Engineer: How does a small protein grip a surface crowded with charged arginines, with a few prolines, a leucine and a tryptophan among them? That is the problem at this site on a bacterial radical SAM enzyme of the MoaA/NifB/PqqE/SkfB family.

The target sequence is MNLSILYRGPLASCNYDCPYCPFAKRHDPPELLRADRDALARFTDWVEATADVRLSVLFTPWGEGLTRSWYRDAMVRLSHLAHVDRVAIQTNLAARPDWLAEADPATVALWTTYHPGQVTRERFLARCDRLRELGVRFSVGVVGLPEHLAEARALRAALPDEVYLWVNAAEGHRYDAEQEAVWTALDPLFGYSVRPHLSLGRPCHAGETAVSVNGDGTVRRCHFVAKPIGNLYDGSWRAALTPRVCPNAVCDCHIGYVHLKPLGLREVFAGGLLERIPAGWPERYR

The starting minibinder, 85 residues long, is MTKEERFKELRSQFKFYLKKLGEDIKEYFNEEAEELIKELVEAIDDEDDFLEQYNKFEEAVADNPDRSAKDIFIDRFKKYLEEKK

Computed backbone of the complex, before any changes:
Amino acid sequence: MNLSILYRGPLASCNYDCPYCPFAKRHDPPELLRADRDALARFTDWVEATADVRLSVLFTPWGEGLTRSWYRDAMVRLSHLAHVDRVAIQTNLAARPDWLAEADPATVALWTTYHPGQVTRERFLARCDRLRELGVRFSVGVVGLPEHLAEARALRAALPDEVYLWVNAAEGHRYDAEQEAVWTALDPLFGYSVRPHLSLGRPCHAGETAVSVNGDGTVRRCHFVAKPIGNLYDGSWRAALTPRVCPNAVCDCHIGYVHLKPLGLREVFAGGLLERIPAGWPERYR
Amino acid sequence: MTKEERFKELRSQFKFYLKKLGEDIKEYFNEEAEELIKELVEAIDDEDDFLEQYNKFEEAVADNPDRSAKDIFIDRFKKYLEEKK
Repeated sequence: MNLSILYRGPLASCNYDCPYCPFAKRHDPPELLRADRDALARFTDWVEATADVRLSVLFTPWGEGLTRSWYRDAMVRLSHLAHVDRVAIQTNLAARPDWLAEADPATVALWTTYHPGQVTRERFLARCDRLRELGVRFSVGVVGLPEHLAEARALRAALPDEVYLWVNAAEGHRYDAEQEAVWTALDPLFGYSVRPHLSLGRPCHAGETAVSVNGDGTVRRCHFVAKPIGNLYDGSWRAALTPRVCPNAVCDCHIGYVHLKPLGLREVFAGGLLERIPAGWPERYR
Repeated sequence: MTKEERFKELRSQFKFYLKKLGEDIKEYFNEEAEELIKELVEAIDDEDDFLEQYNKFEEAVADNPDRSAKDIFIDRFKKYLEEKK
């Protein structure tokens, strides 16, 4: 049995102040940091103990997890487990990547986002160069705001062809055909991000082969449906895994709609699903 | 980026992190802590190293509920400054 887990603990603090970020501007007091650390330790122990399941993990904290030692330590530890196929994290790549020398590069991966105005392009690229030296798989992305276009083009020009660059449609921004074409030239999959995906009643991998887990072990089918379906730590999660249709009218976030069965995106990303690297990049997109 | 622009950015990050540490920083905001922050701004030539030390400070506060955050801050950053020599 294969299961992908999107893990989100209570950590909300971030070292950046991006104006377009809907979260990650909260201060985490010491007791919340301790609770996040303890929750992650419990989750990591659970992953290690659950050796009868082939597990893949994507960490999606509200804030920037890699500034915290316990996320780095968990990723290293999980990367060496024989039943863990992938351990990835969403990150702004502010933390120096040298700790990844201790991780298994075949298993660890990074879903990175470049934030113009929060870091220089040169510093971000130096981080990417270090990841490549370490043999770590990663994707790079930007939010598709008009004011980011020059930086996105400069970033693409400086990155090696083998590094996939994705573009997320900005929340609340309308893209006409010309704007869509401009961003699609950078990311051939941008069309998926710019379109609302009608999801009501459509079959989805969420709750069947992919789930959301929070810090207390509560299992939900995905980050976007609030109803719990079980808990990791009482074992009820096993019986909860079943084919499901989506209850939401629209799915408009990549980590959600990538699991909508009619879109076929599991085949598009394949082994790069959790780090957001499409299969056969760049050769299949030439 | 000029040295002056870098110092301005680092001061803004100090204020951001100090504000995010909440009332502990307000309670311990005094001349000794302020002078130490000025010395740190002067000594910092690697923003990544400083931010790592700041994150380690937050972890130390979380790990040591019986110690004052002020004492942890002063101990850690005085030691950091000595090691930069």

Analyst: Contacts there have to repay the cost of pulling charged groups out of water. All the structures and binding effects here are computed, not measured in a laboratory.

Engineer: Every edit is on the binder. What does Glu47 to Asp do, in helix 3?

Analyst: The starting design has no reliable placement on the target, so Glu47 has no known partner. The variant ranks about the same. Its placement is equally uncertain, and the start remains the current lead.

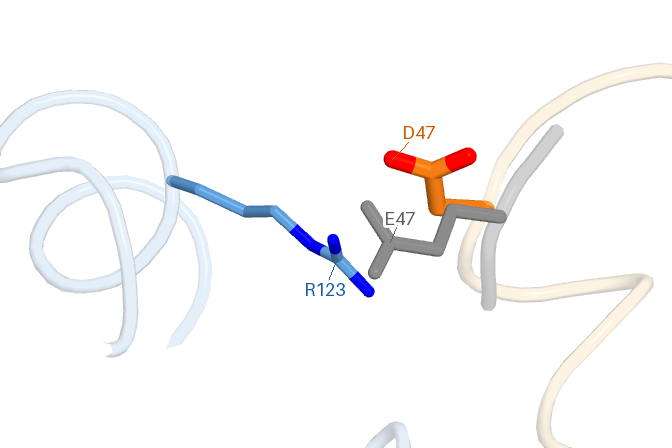
Glu47 to Asp near target Arg123, with the old side chain gray, the new one orange and the target blue. These views use one predicted model apiece and draw its polar contacts as dashes; the discussion ignores those that don't recur across predictions.

Engineer: What about Met1 to Ile in a loop, with Glu52 to Leu and Glu59 to Arg in helix 3?

Analyst: None of the old residues has dependable contacts. The combination is predicted to weaken binding and is dropped. Losing negative charge may be unhelpful opposite arginines, but the edits cannot be separated and the placement stays unresolved.

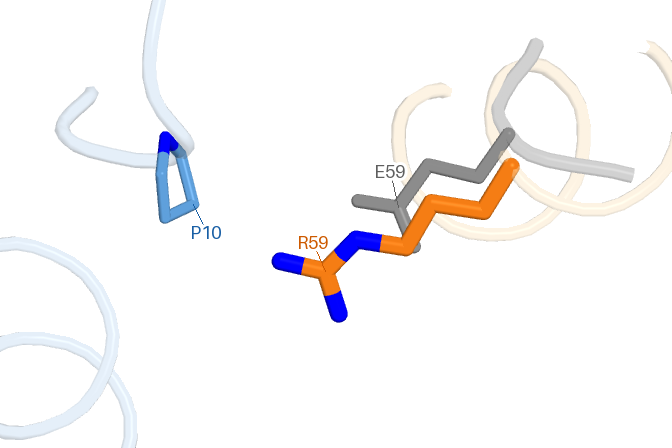
Glu59 to Arg with target Pro10, the old binder overlaid on the new pose.

Engineer: And Tyr17 to Trp, in helix 1?

Analyst: Tyr17 has no assignable partner either. Predicted affinity hardly moves. The larger ring does not settle the binder, so tyrosine stays.

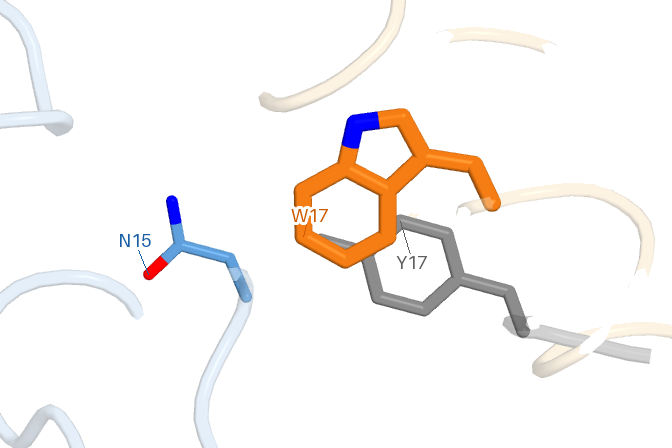
Tyr17 to Trp beside target Asn15.

Engineer: Next door, how does Phe16 to Asp fare?

Analyst: What Phe16 touches is likewise unknown. This variant is predicted to bind better and becomes the current lead. The binder now has a credible placement, though Asp16 makes no consistent contact. Extra negative charge may suit this positive surface, but no direct interaction explains the gain.

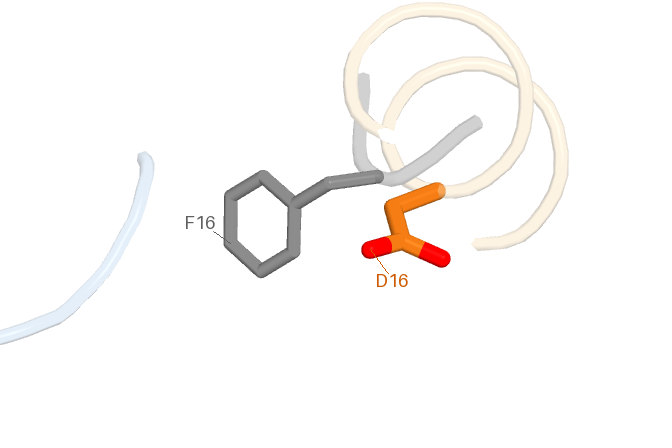
Phe16 to Asp, the old binder overlaid on the new pose, with no target residue close enough to draw.

Engineer: What happens with Glu59 to Lys?

Analyst: In the current lead, Glu59 hydrogen-bonds to target Ser69, including its backbone, and rests against target Trp70. Predicted affinity falls sharply, and the edit is rejected. The placement becomes unreliable, probably because lysine cannot accept those hydrogen bonds and brings positive charge among arginines.

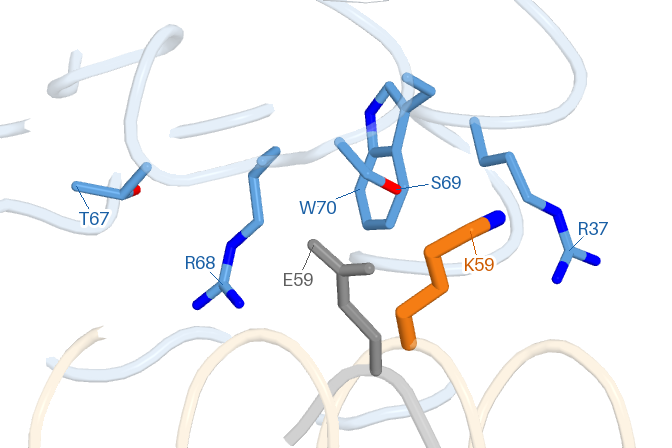
Glu59 to Lys, overlaid on the earlier pose, with target Arg37, Thr67, Arg68, Ser69 and Trp70.

Engineer: How about Leu51 to Phe, also in helix 3?

Analyst: Leu51 has no regular contact with the target. The edit is predicted to strengthen binding and joins Asp16 in the current lead. Phe51 shows no regular contact either, but the binder shifts and Glu59 gains a salt bridge to target Arg68. The benefit may therefore be indirect.

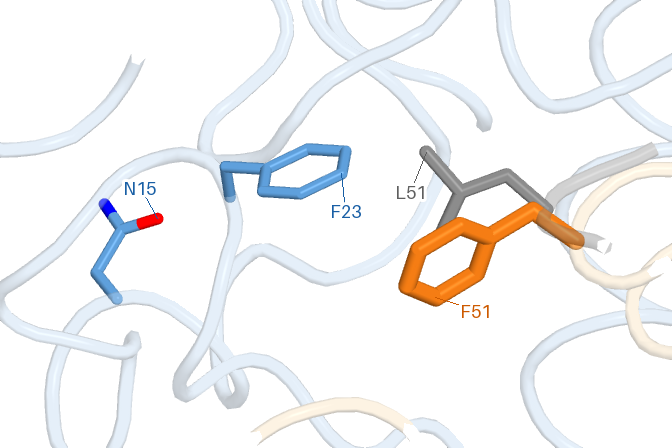
Leu51 to Phe near target Asn15 and Phe23.

Engineer: Does Asp63 to Glu change anything?

Analyst: Asp63 forms a salt bridge with target Arg37. The ranking is essentially unchanged, so aspartate stays. Glutamate keeps the bridge, and binder Asn55 gains a hydrogen bond to target Arg68. Either acid apparently reaches Arg37, whose side chain is long and flexible.

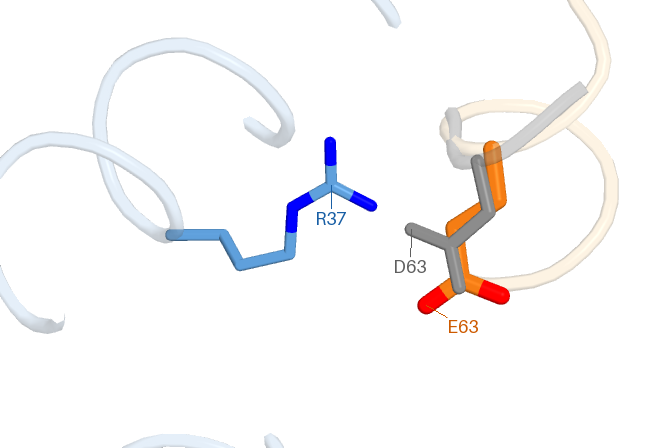
Asp63 to Glu with target Arg37.

Engineer: Back in helix 1, what of Leu21 to Phe?

Analyst: Leu21 has no persistent target partner in this lead. The edit is expected neither to help nor to hurt, and is not kept. The ring meets target Pro30 as the binder shifts, so a new contact need not bring a net gain.

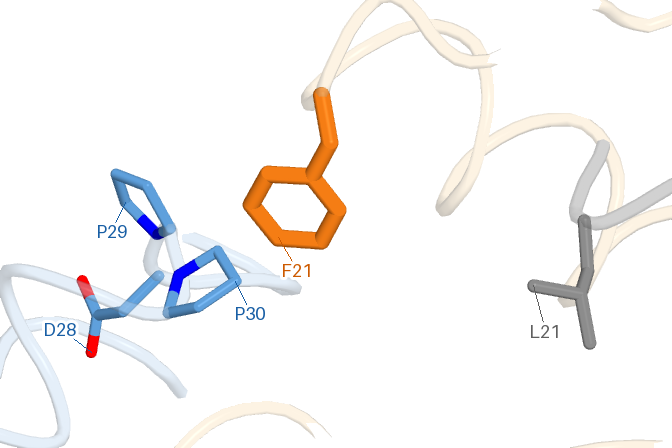
Leu21 to Phe with target Asp28, Pro29 and Pro30, the old binder overlaid on the new pose.

Engineer: And Ile25 to Val, in a loop?

Analyst: Ile25 does not reliably reach the target. Predicted affinity stays about level, and the current lead stands. Valine does not reach it either, which probably explains the tolerance. The hydrogen bond from Asn55 to target Arg68 reappears, without evident benefit.

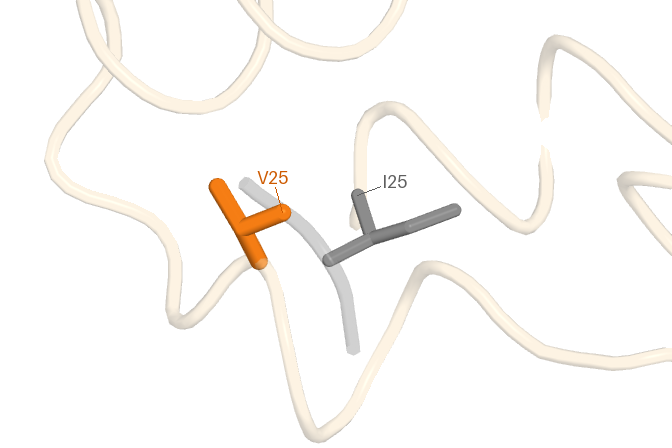
Ile25 to Val, the old binder overlaid on the new pose, with no target residue in drawing range.

Engineer: Suppose Arg6 to Lys, Tyr17 to Phe and Asp48 to Ser come together?

Analyst: Arg6 grazes target Thr120, and Tyr17 has no stable contact. Asp48, in helix 3, lies against target Arg96 and forms salt bridges with target Arg123 and Arg127. The variant ranks far worse and is discarded. It has no dependable placement. Losing the acid in that arginine cluster is a plausible cause, though not an isolated one.

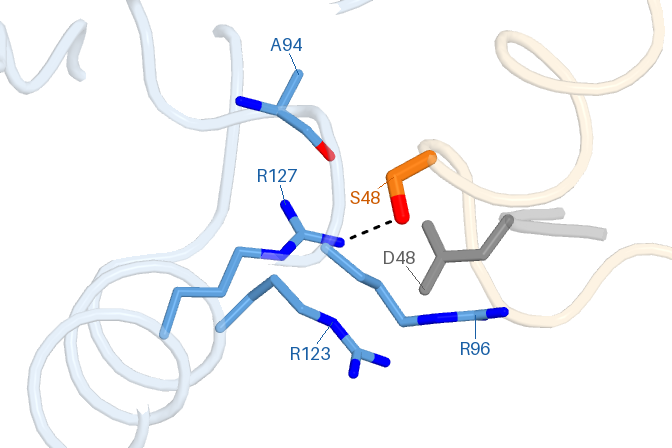
Asp48 to Ser with target Ala94, Arg96, Arg123 and Arg127.

Engineer: What about Tyr17 to Phe with Asp48 to Glu and Pro65 to Val?

Analyst: Tyr17 and Asp48 start as before, and Pro65, in a loop, just brushes target Arg34. This set is predicted to bind much worse, so the current lead holds. The placement is lost although position 48 stays acidic. Aspartate's shorter reach may matter, but both variants also change Tyr17, and removing proline could loosen the loop.

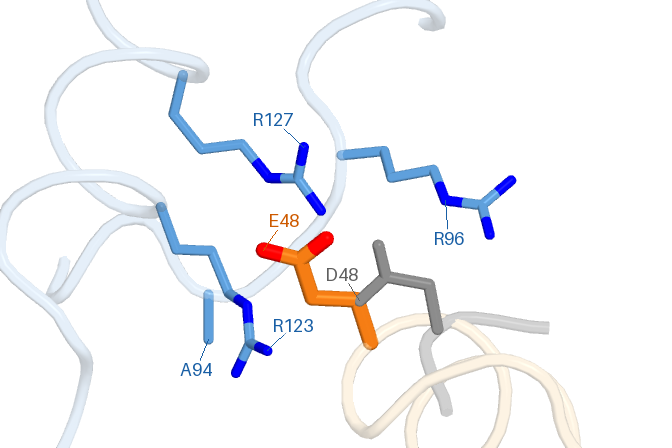
Asp48 to Glu with target Ala94, Arg96, Arg123 and Arg127.

Engineer: How does Ala62 to Glu come out?

Analyst: Ala62, in helix 3, nestles against target Pro30 and Leu33, and has a backbone hydrogen bond with target Arg34. The edit is expected to hurt badly and is left out. No trustworthy placement remains. A snug, nonpolar spot probably cannot accommodate a long, charged side chain, even with arginine nearby.

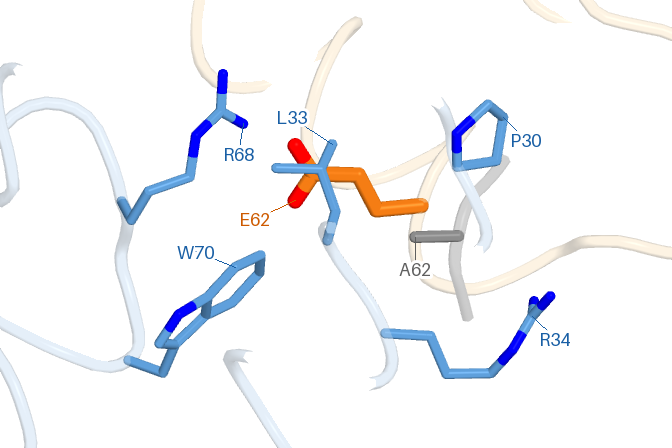
Ala62 to Glu, overlaid on the earlier pose, with target Pro30, Leu33, Arg34, Arg68 and Trp70.

Engineer: Take Asp48 to Gly, Glu52 to Arg and Asp63 to Asn as a group. What follows?

Analyst: These acids all pair with target arginines: Asp48 with Arg123 and Arg127, Glu52 with Arg96, and Asp63 with Arg37. Predicted affinity falls steeply, and none of the edits is kept. The binder no longer docks convincingly. Removing the acids and putting arginine opposite arginine likely spoils the charge match, though each edit's share is unknown.

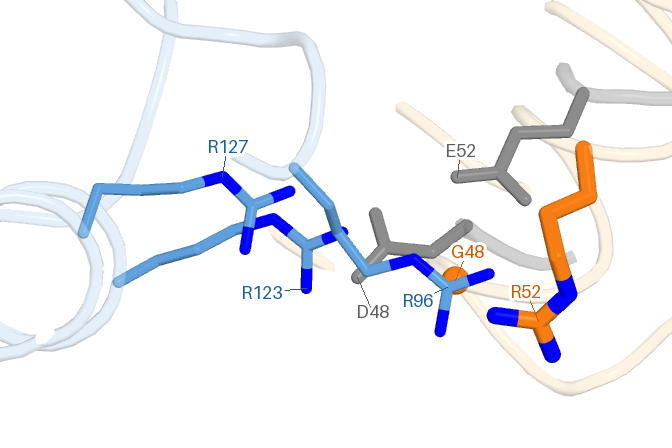
Asp48 to Gly and Glu52 to Arg, overlaid on the earlier pose, with target Arg96, Arg123 and Arg127.

Engineer: What does Glu59 to Gln do?

Analyst: Glu59 now sits against target Arg68, Ser69 and Trp70, with a salt bridge to the arginine and hydrogen bonds to the serine. The variant ranks far worse, so glutamate stays. The placement turns uncertain. Glutamine has nearly the same shape, so this result and the lysine one suggest that the negative charge itself matters.

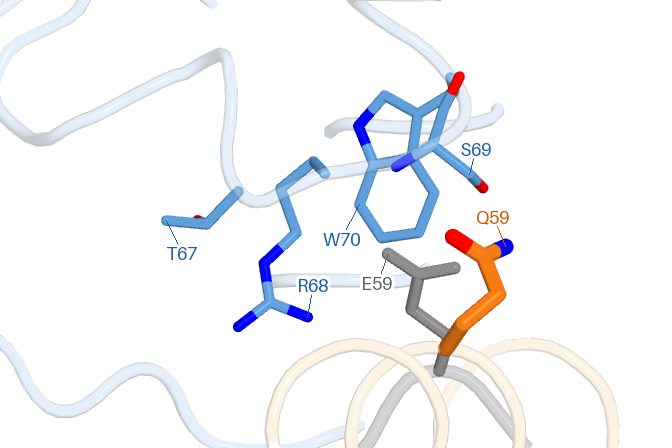
Glu59 to Gln, overlaid on the earlier pose, with target Thr67, Arg68, Ser69 and Trp70.

Engineer: And Lys20 to Phe in helix 1, with Gln53 to Ala and Glu58 to Gln in helix 3?

Analyst: Lys20 leans on target His27, Gln53 has no lasting contact, and Glu58 forms a salt bridge with target Arg68. Together the edits are predicted to strengthen binding greatly, and all enter the current lead.

The binder shifts, Phe20 covers target His27, Asp28 and Pro29, and Asp16 gains a hydrogen bond to His27. Gln58 stays against Arg68, trading the salt bridge for a hydrogen bond, while Ala53 has no lasting partner. Broader packing by the ring is a reasonable explanation, but no single edit can take the credit.

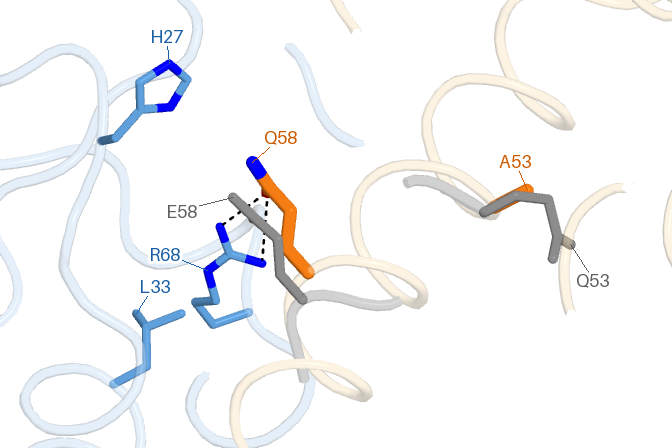
Glu58 to Gln and Gln53 to Ala with target His27, Leu33 and Arg68.

Engineer: What does Leu21 to Phe do in this background?

Analyst: Here Leu21 already touches target Pro30. The variant is predicted to bind far worse and is set aside. Phe21 also touches Pro30, and Asn55 gains a hydrogen bond to target Arg68, so the contacts do not explain the drop. The same edit was neutral earlier, so perhaps the shifted interface leaves less room beside Phe20.

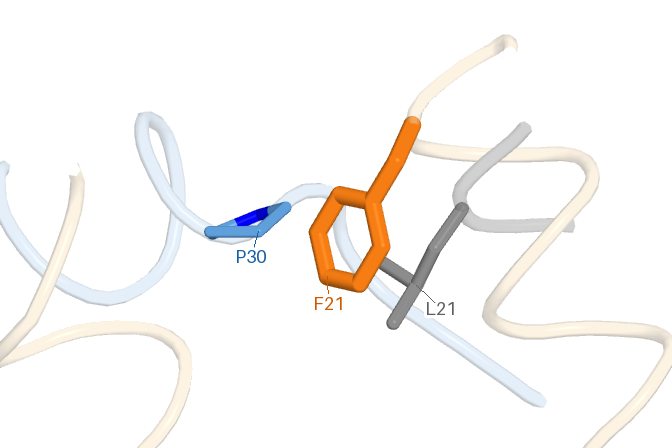
Leu21 to Phe with target Pro30.

Engineer: How about Gln13 to Leu, in helix 1?

Analyst: Gln13 makes no sustained contact. The edit is expected to hurt, and glutamine is retained. Leu13 makes none either, but elsewhere Glu52 gains a salt bridge to target Arg72, while Phe51 loses the packing it has in the current lead against target Asn15, Thr67 and Ala94. That indirect loss may outweigh the new bridge.

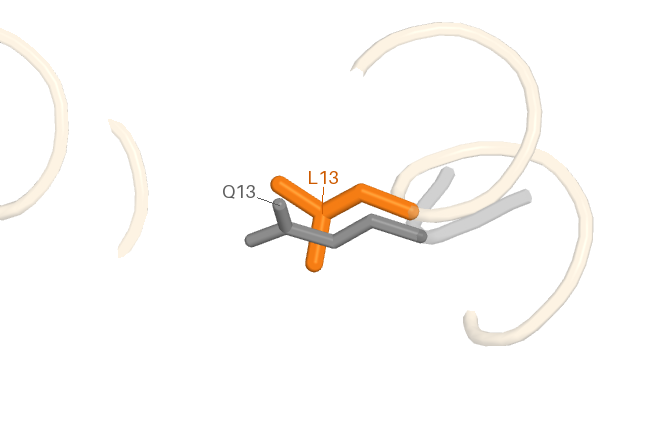
Gln13 to Leu, with no target residue near enough to draw.

Engineer: Which design is best overall?

Analyst: The one carrying Phe16 to Asp, Lys20 to Phe, Leu51 to Phe, Gln53 to Ala and Glu58 to Gln. It ranks far better than the start, with a confidently predicted interface.

Its sequence is MTKEERFKELRSQFKDYLKFLGEDIKEYFNEEAEELIKELVEAIDDEDDFFEAYNKFQEAVADNPDRSAKDIFIDRFKKYLEEKK

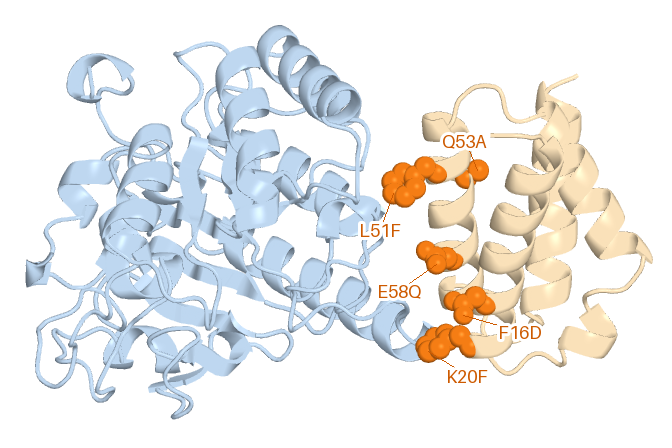
The whole final complex, target pale blue and binder pale orange, with side chains that differ from the start as orange spheres.

Engineer: So what does this target want from a binder?

Analyst: The predictions favor acids along helix 3, facing the target's arginines. Glu59 has the clearest support, engaging Arg68, Ser69 and Trp70. Asp48 pairs with Arg123 and Arg127, while Asp46, Asp49 and Glu52 surround Arg96, although none of these is varied alone. Either acid serves at position 63, opposite Arg37, and neutral Asn55 and Gln58 hydrogen-bond to Arg68.

They also favor well-fitted packing: small Ala62 against target Pro30 and Leu33, and Phe51 against target Asn15, Thr67 and Ala94. On helix 1, Asp16, Tyr17, Phe20 and Leu21 line the target loop from His27 to Pro30.

The models argue against neutralizing or reversing the charge at 59, stripping several arginine-facing acids at once, placing a long charged side chain at 62 and, in this final arrangement, using phenylalanine at 21 or leucine at 13.